A phenylalanine on a loop of the target marks this site, beside strands that mix nonpolar side chains with polar and charged ones. The target is a DUF4382 domain-containing protein from unclassified Gemmatimonadota, possibly just one domain of it, and the binder is a nanobody. All structures and outcomes here come from computer prediction, with nothing measured at the bench.

Target sequence: MSRHTRALRIALVVALGACGETTAPASVQLTVQLVNAGSSDRAMLLQLAGSDTSATIDTVMAAPGGAYQLLAQRRGSNLWRVIVTGNLVNGVVAELVVPRKASASLYGGTVLDVADSSFAELPPGTRALTVAP

Starting nanobody: QVQLVESGGGLVQAGGSLRLSCAASGITFNFFESAWYRQDPGKQRALVARIDVFGDTDYDDSVKGRFTISRDNAKNTVHLQMNSLKPEDTAVYYCNAQGPNGAHDYWGQGTQVTVSS

The two are predicted to dock like this:
Amino acid sequence: MSRHTRALRIALVVALGACGETTAPASVQLTVQLVNAGSSDRAMLLQLAGSDTSATIDTVMAAPGGAYQLLAQRRGSNLWRVIVTGNLVNGVVAELVVPRKASASLYGGTVLDVADSSFAELPPGTRALTVAP
Amino acid sequence: QVQLVESGGGLVQAGGSLRLSCAASGITFNFFESAWYRQDPGKQRALVARIDVFGDTDYDDSVKGRFTISRDNAKNTVHLQMNSLKPEDTAVYYCNAQGPNGAHDYWGQGTQVTVSS
């Protein structure tokens, strides 16, 4: 029997864009922002999507600053399922890595489930996700 | 209070089928890796099947092709469909749920499966 967590493998493609002396990166990062978080929110199951199969998502990353842990699984070229854990509050909870010319307006997400620190299910409420540069 | 309750065990003839169910209260299986273990008298529990939070499954070699683990998130249940049962499958079967990072490791009380020849 094992109580060890599985290591999450996140394929991070970070292209360092610089001034006009270097080429533009092949991908950019968009923020996934939580709105209407509840005060007891400690885990969320998210579905993150582009509006169609041309609005691809290369990978999903944890929010900067180490506030959250993230498990993510690709479900298609434009579709990901994500579990985020931590003291969830309004603001950035994840980032999407997308093609350089993709508009944030092509991306969105849904909070599919939410739980407290004991992983007891919380009511869905009006929790929502927005995607922004 | 977290509780996992197994059901569906019993006595069955070799070659038969059983479906085990595990119902959770106090947690949602949506955030848990779930598994079935089995234990013969005098032995340690052994993994039979597991299903991760995203629905990917893994099986012990002795049951591949005969057993299927599944999860019904709407009903907050995990199941083990057991086909082509053999006397060697006789054991107490336990439901297990393990939270992220190994936290919140929960076990049911077990259900007896007995396969007669």

Numbering runs sequentially along each chain, without an antibody scheme. That loop phenylalanine is the target's F119, and the nanobody's CDR1 and CDR3 gather around it. CDR2 lies over the target's strands near L71, Q73 and I83. Each candidate is made from the reference, the best design so far, and compared with it. All edits are to the nanobody.

With F31→S and F32→V in CDR1, the first candidate ranks far lower, and the model cannot place it reliably. In the starting design, F31 fills a largely nonpolar pocket formed by the target's A43, M44, L45, I83, D113, V114, A115 and F119, while F32 leans on F119. Two small side chains probably leave too much of this surface uncovered.

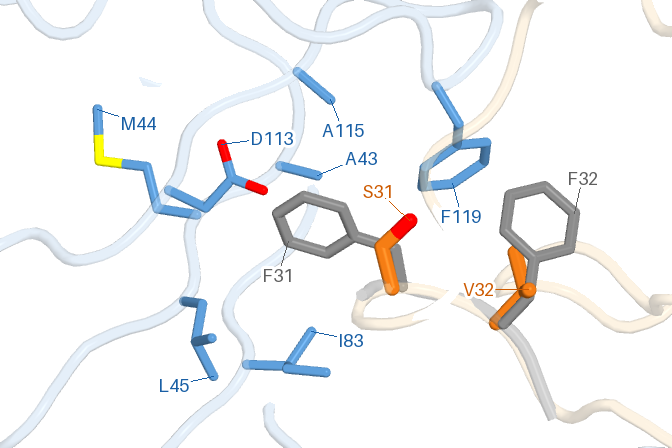
F31→S and F32→V overlaid on the earlier pose near the target's L45, I83 and F119, with old side chains gray, new ones orange and target residues blue. These views use one predicted model apiece and draw its polar contacts as dashes; the text counts only contacts that most of the models share.

Pairing I27→W in CDR1 with P100→H in CDR3 is predicted to destabilize the complex. Tryptophan meets the target's F119, as isoleucine does. Histidine reaches the target's L71 and I83 and hydrogen-bonds to T85, but gives up proline's contact with F119. That loss may matter, as may the tryptophan's bulk.

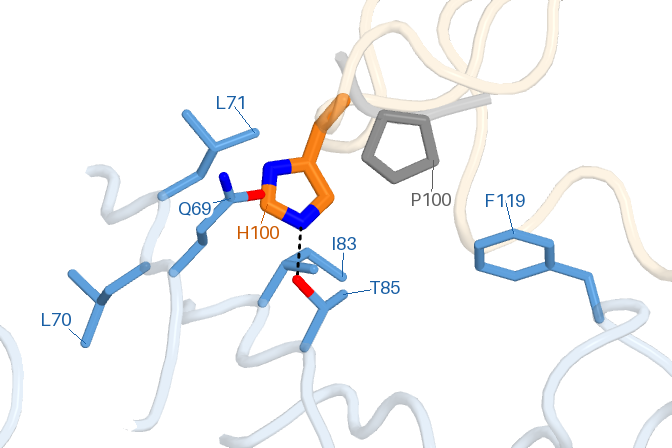
P100→H near the target's L71, I83, T85 and F119.

N30→P in CDR1 and A103→L in CDR3 make binding much less likely, by the model, which finds no dependable arrangement. The nanobody's N30 hydrogen-bonds to the target's D113, whereas A103 has no steady partner. Proline cannot donate that bond and restricts the backbone next to F31, making it the more obvious suspect.

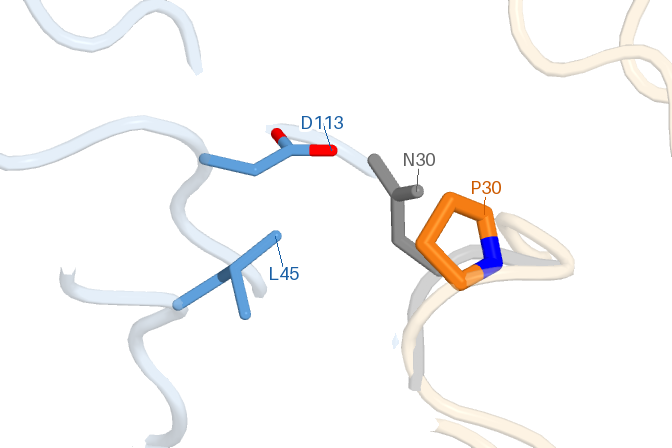
N30→P beside the target's L45 and D113.

The candidate carrying P100→I and N101→Q in CDR3 ranks higher and becomes the reference. Isoleucine keeps proline's contacts with the target's T85 and F119 and adds L71. Where asparagine only grazes the target's Q69, the longer glutamine rests against it and hydrogen-bonds to T85. The nanobody's H104 also picks up the target's S118. Better reach plausibly helps, though the two edits share the credit.

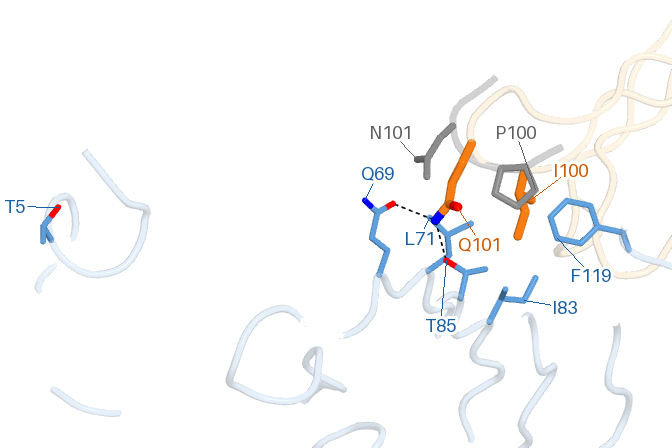
P100→I and N101→Q among the target's Q69, L71, T85 and F119.

T28→I with F31→Y, both in CDR1, is predicted to destabilize the complex greatly. In the reference, T28 hydrogen-bonds to the target's D113. Isoleucine cannot, although its backbone bond to F119 survives. Tyrosine bonds to the backbone of the target's L45 and D113 but loses close packing with L45 and V114, suggesting that the pocket accommodates a hydroxyl poorly. The nanobody's Q101 also loses its bond to T85.

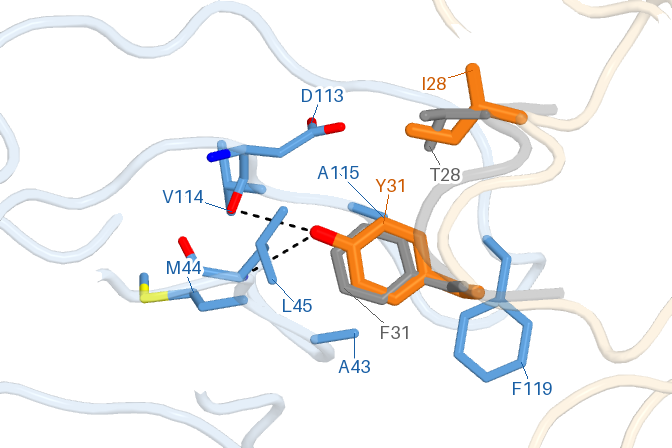
F31→Y and T28→I near the target's L45, D113, V114 and F119.

A lower rank follows from G26→N in CDR1 and F54→Y in CDR2. Position 26 only skims the target's F119 and A120 either way. The nanobody's F54 spreads across the target's L71, A72, Q73, R81 and I83, with a backbone hydrogen bond to R75. Tyrosine retains only Q73, and the nanobody's D56 loses its bond to that residue. The shrunken CDR2 footprint is the likelier cause.

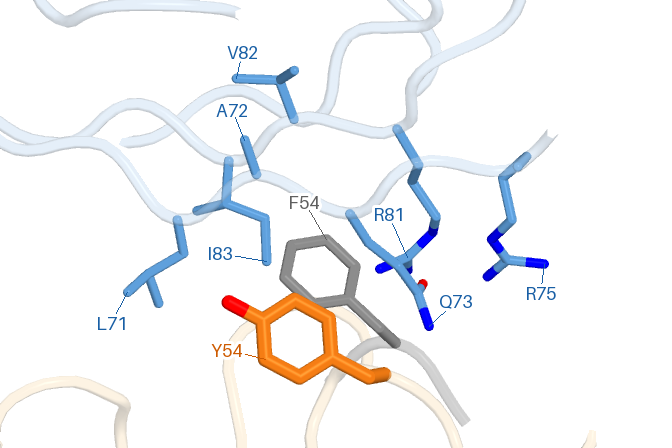
F54→Y by the target's L71, Q73, R81 and I83.

Combined with T28→K, the same F54→Y edit ranks far lower, with no trustworthy complex to inspect. Lysine might seem suited to the target's acidic D113 and E121, but its long, flexible chain may not reproduce threonine's short-range bond to D113. That would compound any disruption in CDR2.

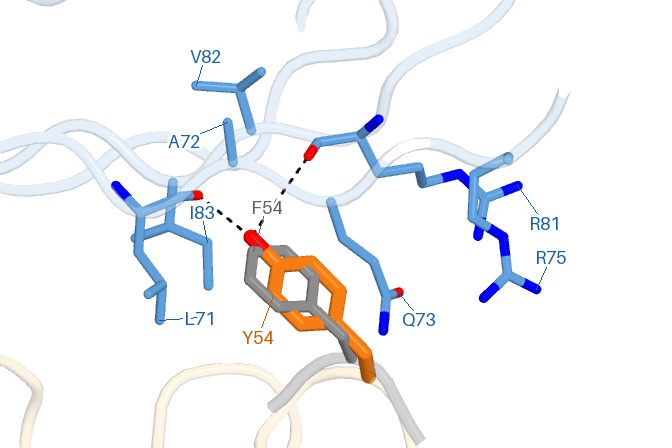
F54→Y with the target's L71, Q73, R75 and R81.

I27→L and F31→N leave the nanobody far less likely to bind, by the model, and its placement is uncertain. Leucine is a conservative substitute for the isoleucine touching the target's F119. Asparagine puts a small polar amide where a ring fills the pocket, which probably accounts for more of the drop.

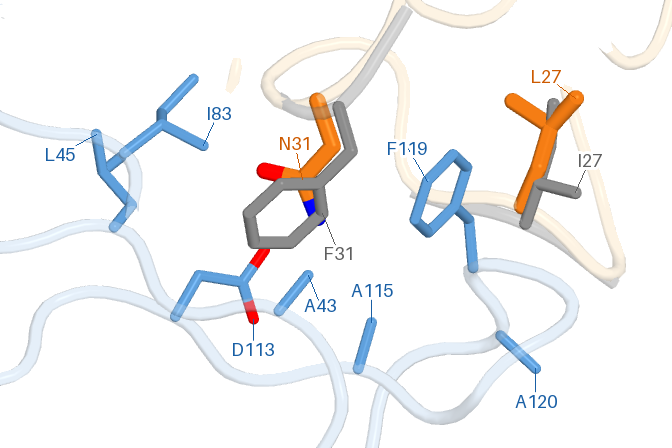
F31→N and I27→L overlaid on the earlier pose near the target's L45, I83 and F119.

When T28→L accompanies F31→Y, the candidate ranks far below the reference. Leucine keeps the backbone bond to the target's F119 and the contact with E121, but drops the bond to D113. Tyrosine bonds to D113 itself, yet again loses packing with L45 and V114. The nanobody's I27 leaves F119 and its F54 loses the bond to R75, hinting at a shift across the interface.

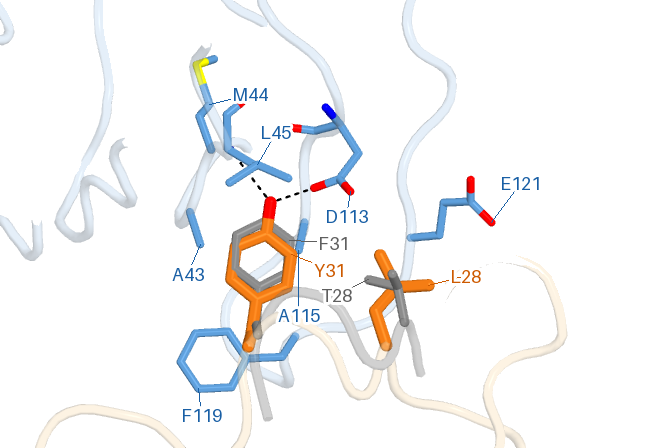
F31→Y and T28→L near the target's L45, D113, F119 and E121.

F31→P with F54→R is predicted to be strongly destabilizing, and no convincing binding mode emerges. The pair removes the main aromatic contact from both CDR1 and CDR2. Proline is probably too small for the pocket, and arginine would bring a positive charge near the target's R75 and R81.

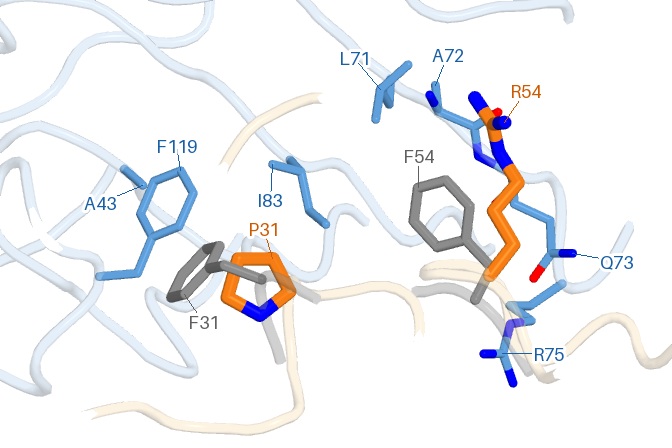
F31→P and F54→R overlaid on the earlier pose near the target's L71, R75, I83 and F119.

The candidate with F31→W and F54→L ranks much lower, again without a reliable placement. Both replacements are hydrophobic, so shape appears to matter too. Tryptophan may overfill the pocket beside the target's L45, while leucine lacks a flat face to spread from L71 to R81.

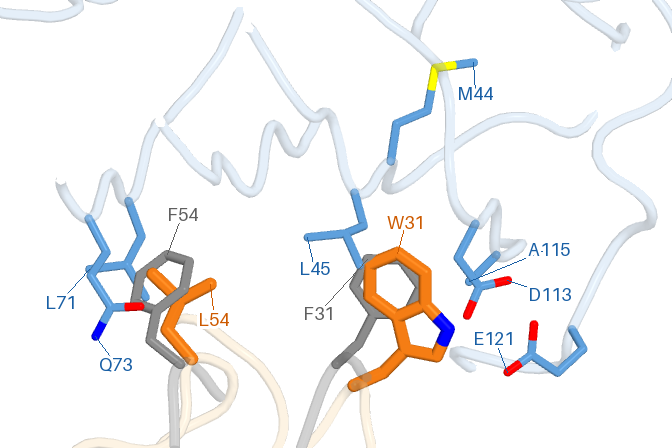
F31→W and F54→L near the target's L45, L71, Q73 and D113.

By the model, V53→L in CDR2 and Q101→L in CDR3 make binding less likely. Either side chain at position 53 touches the target's I83. Leucine at 101 stays against the target's Q69 but loses both the contact and the hydrogen bond with T85, which suggests that glutamine's amide is useful there.

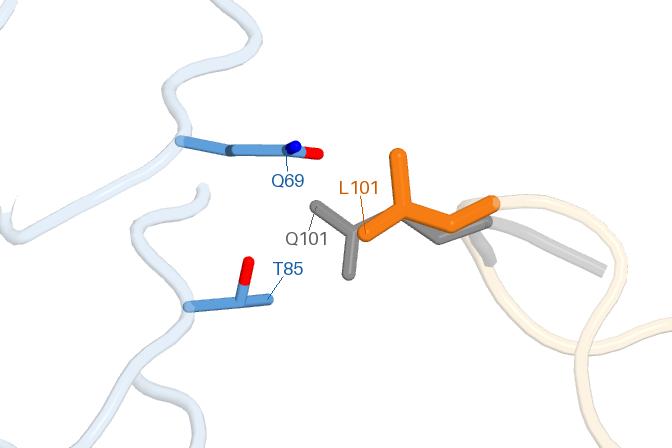
Q101→L beside the target's Q69 and T85.

I27→A together with F54→N ranks far lower. Alanine scarcely reaches the target's F119, and asparagine replaces the ring's broad contact with just a backbone bond to Q73. The nanobody also loses T28's backbone bond to F119, H104's contact with F119 and D56's bond to Q73. Shrinking both side chains seems to loosen both ends of the interface.

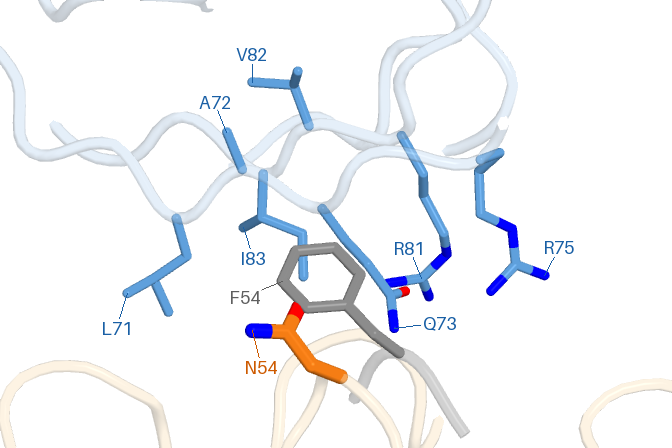
F54→N by the target's L71, Q73, R75 and R81.

A large destabilization is predicted for F31→Y with G99→L in CDR3. Leucine presses on the target's F119, which glycine only brushes, but tyrosine again trades packing with L45 and V114 for hydrogen bonds. The nanobody's I27, T28 and I100 lose their links to F119, D113 and T85, respectively. Tyrosine is the common factor in three steep drops, though it never appears alone.

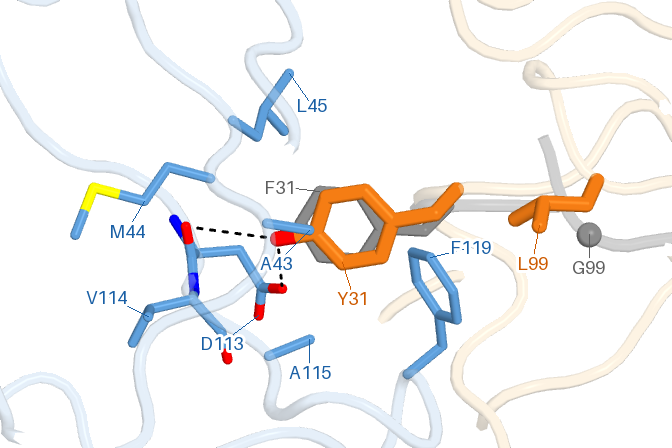
F31→Y and G99→L near the target's L45, D113, V114 and F119.

N30→S with G99→S is predicted to stabilize the complex, and this candidate becomes the reference. Serine at 30 gives up the target's L45 but keeps the bond to D113 and nestles against it. Serine at 99 makes firmer contact with the target's F119 than glycine does. Meanwhile the nanobody's I100 leaves T85, and its H104 loses S117 and S118. A snugger fit at D113 and F119 may outweigh those losses, but the contacts alone do not settle it.

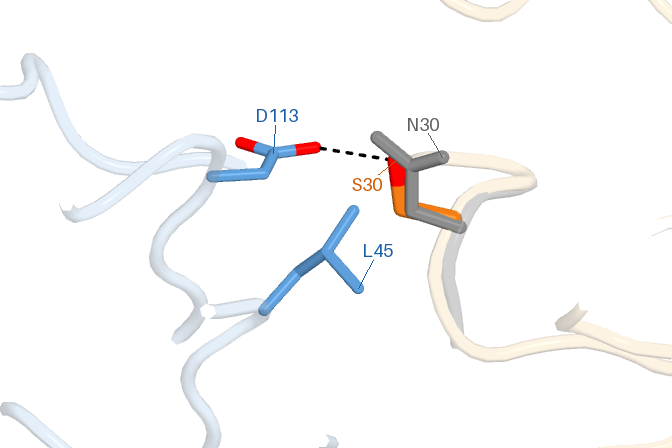
N30→S beside the target's L45 and D113.

With T28→G and F32→Y in CDR1, the candidate falls far in rank. Glycine loses the bond to the target's D113 and even the backbone bond to F119, perhaps because the loop becomes more flexible. Tyrosine at 32 still meets F119, but the nanobody's H104 no longer does. The larger visible change is at position 28.

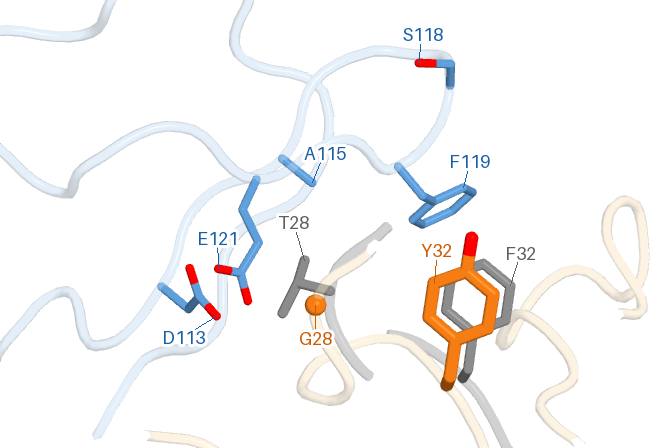
T28→G and F32→Y near the target's D113, F119 and E121.

The best design overall carries N30→S, G99→S, P100→I and N101→Q. It ranks far above the starting nanobody, and its interface is predicted with confidence.

Final nanobody: QVQLVESGGGLVQAGGSLRLSCAASGITFSFFESAWYRQDPGKQRALVARIDVFGDTDYDDSVKGRFTISRDNAKNTVHLQMNSLKPEDTAVYYCNAQSIQGAHDYWGQGTQVTVSS

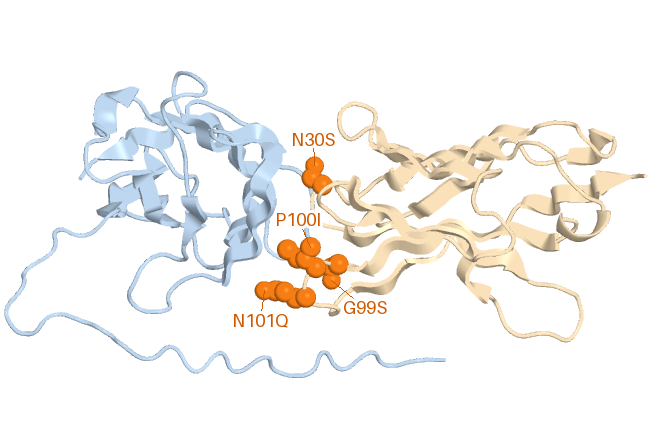
The final complex, with the target pale blue, the nanobody pale orange and side chains that differ from the start as orange spheres.

The predictions favor a binder with two phenylalanines at its core: F31 in the pocket lined by the target's L45, I83, V114 and F119, and F54 across the strands bearing L71, Q73 and R81. They favor surrounding the target's F119 with the nanobody's F32, S99, I100 and H104, plus a backbone bond from T28. The branched, nonpolar I100 also reaches the target's L71, and V53 covers I83. Polar partners complete the fit: short hydroxyl side chains at 28 and 30 for the target's D113, aspartate at 56 for Q73, and glutamine at 101 for T85.

The predictions disfavor replacing either core phenylalanine, even with tyrosine, and removing the hydrogen-bonding side chains at 28, 30 or 101. New hydrogen bonds do not appear to repay lost packing in the pocket. Because every candidate carries two edits, these preferences are inferred, and they are best supported at 28, 31 and 54, where several different replacements all accompany a lower rank.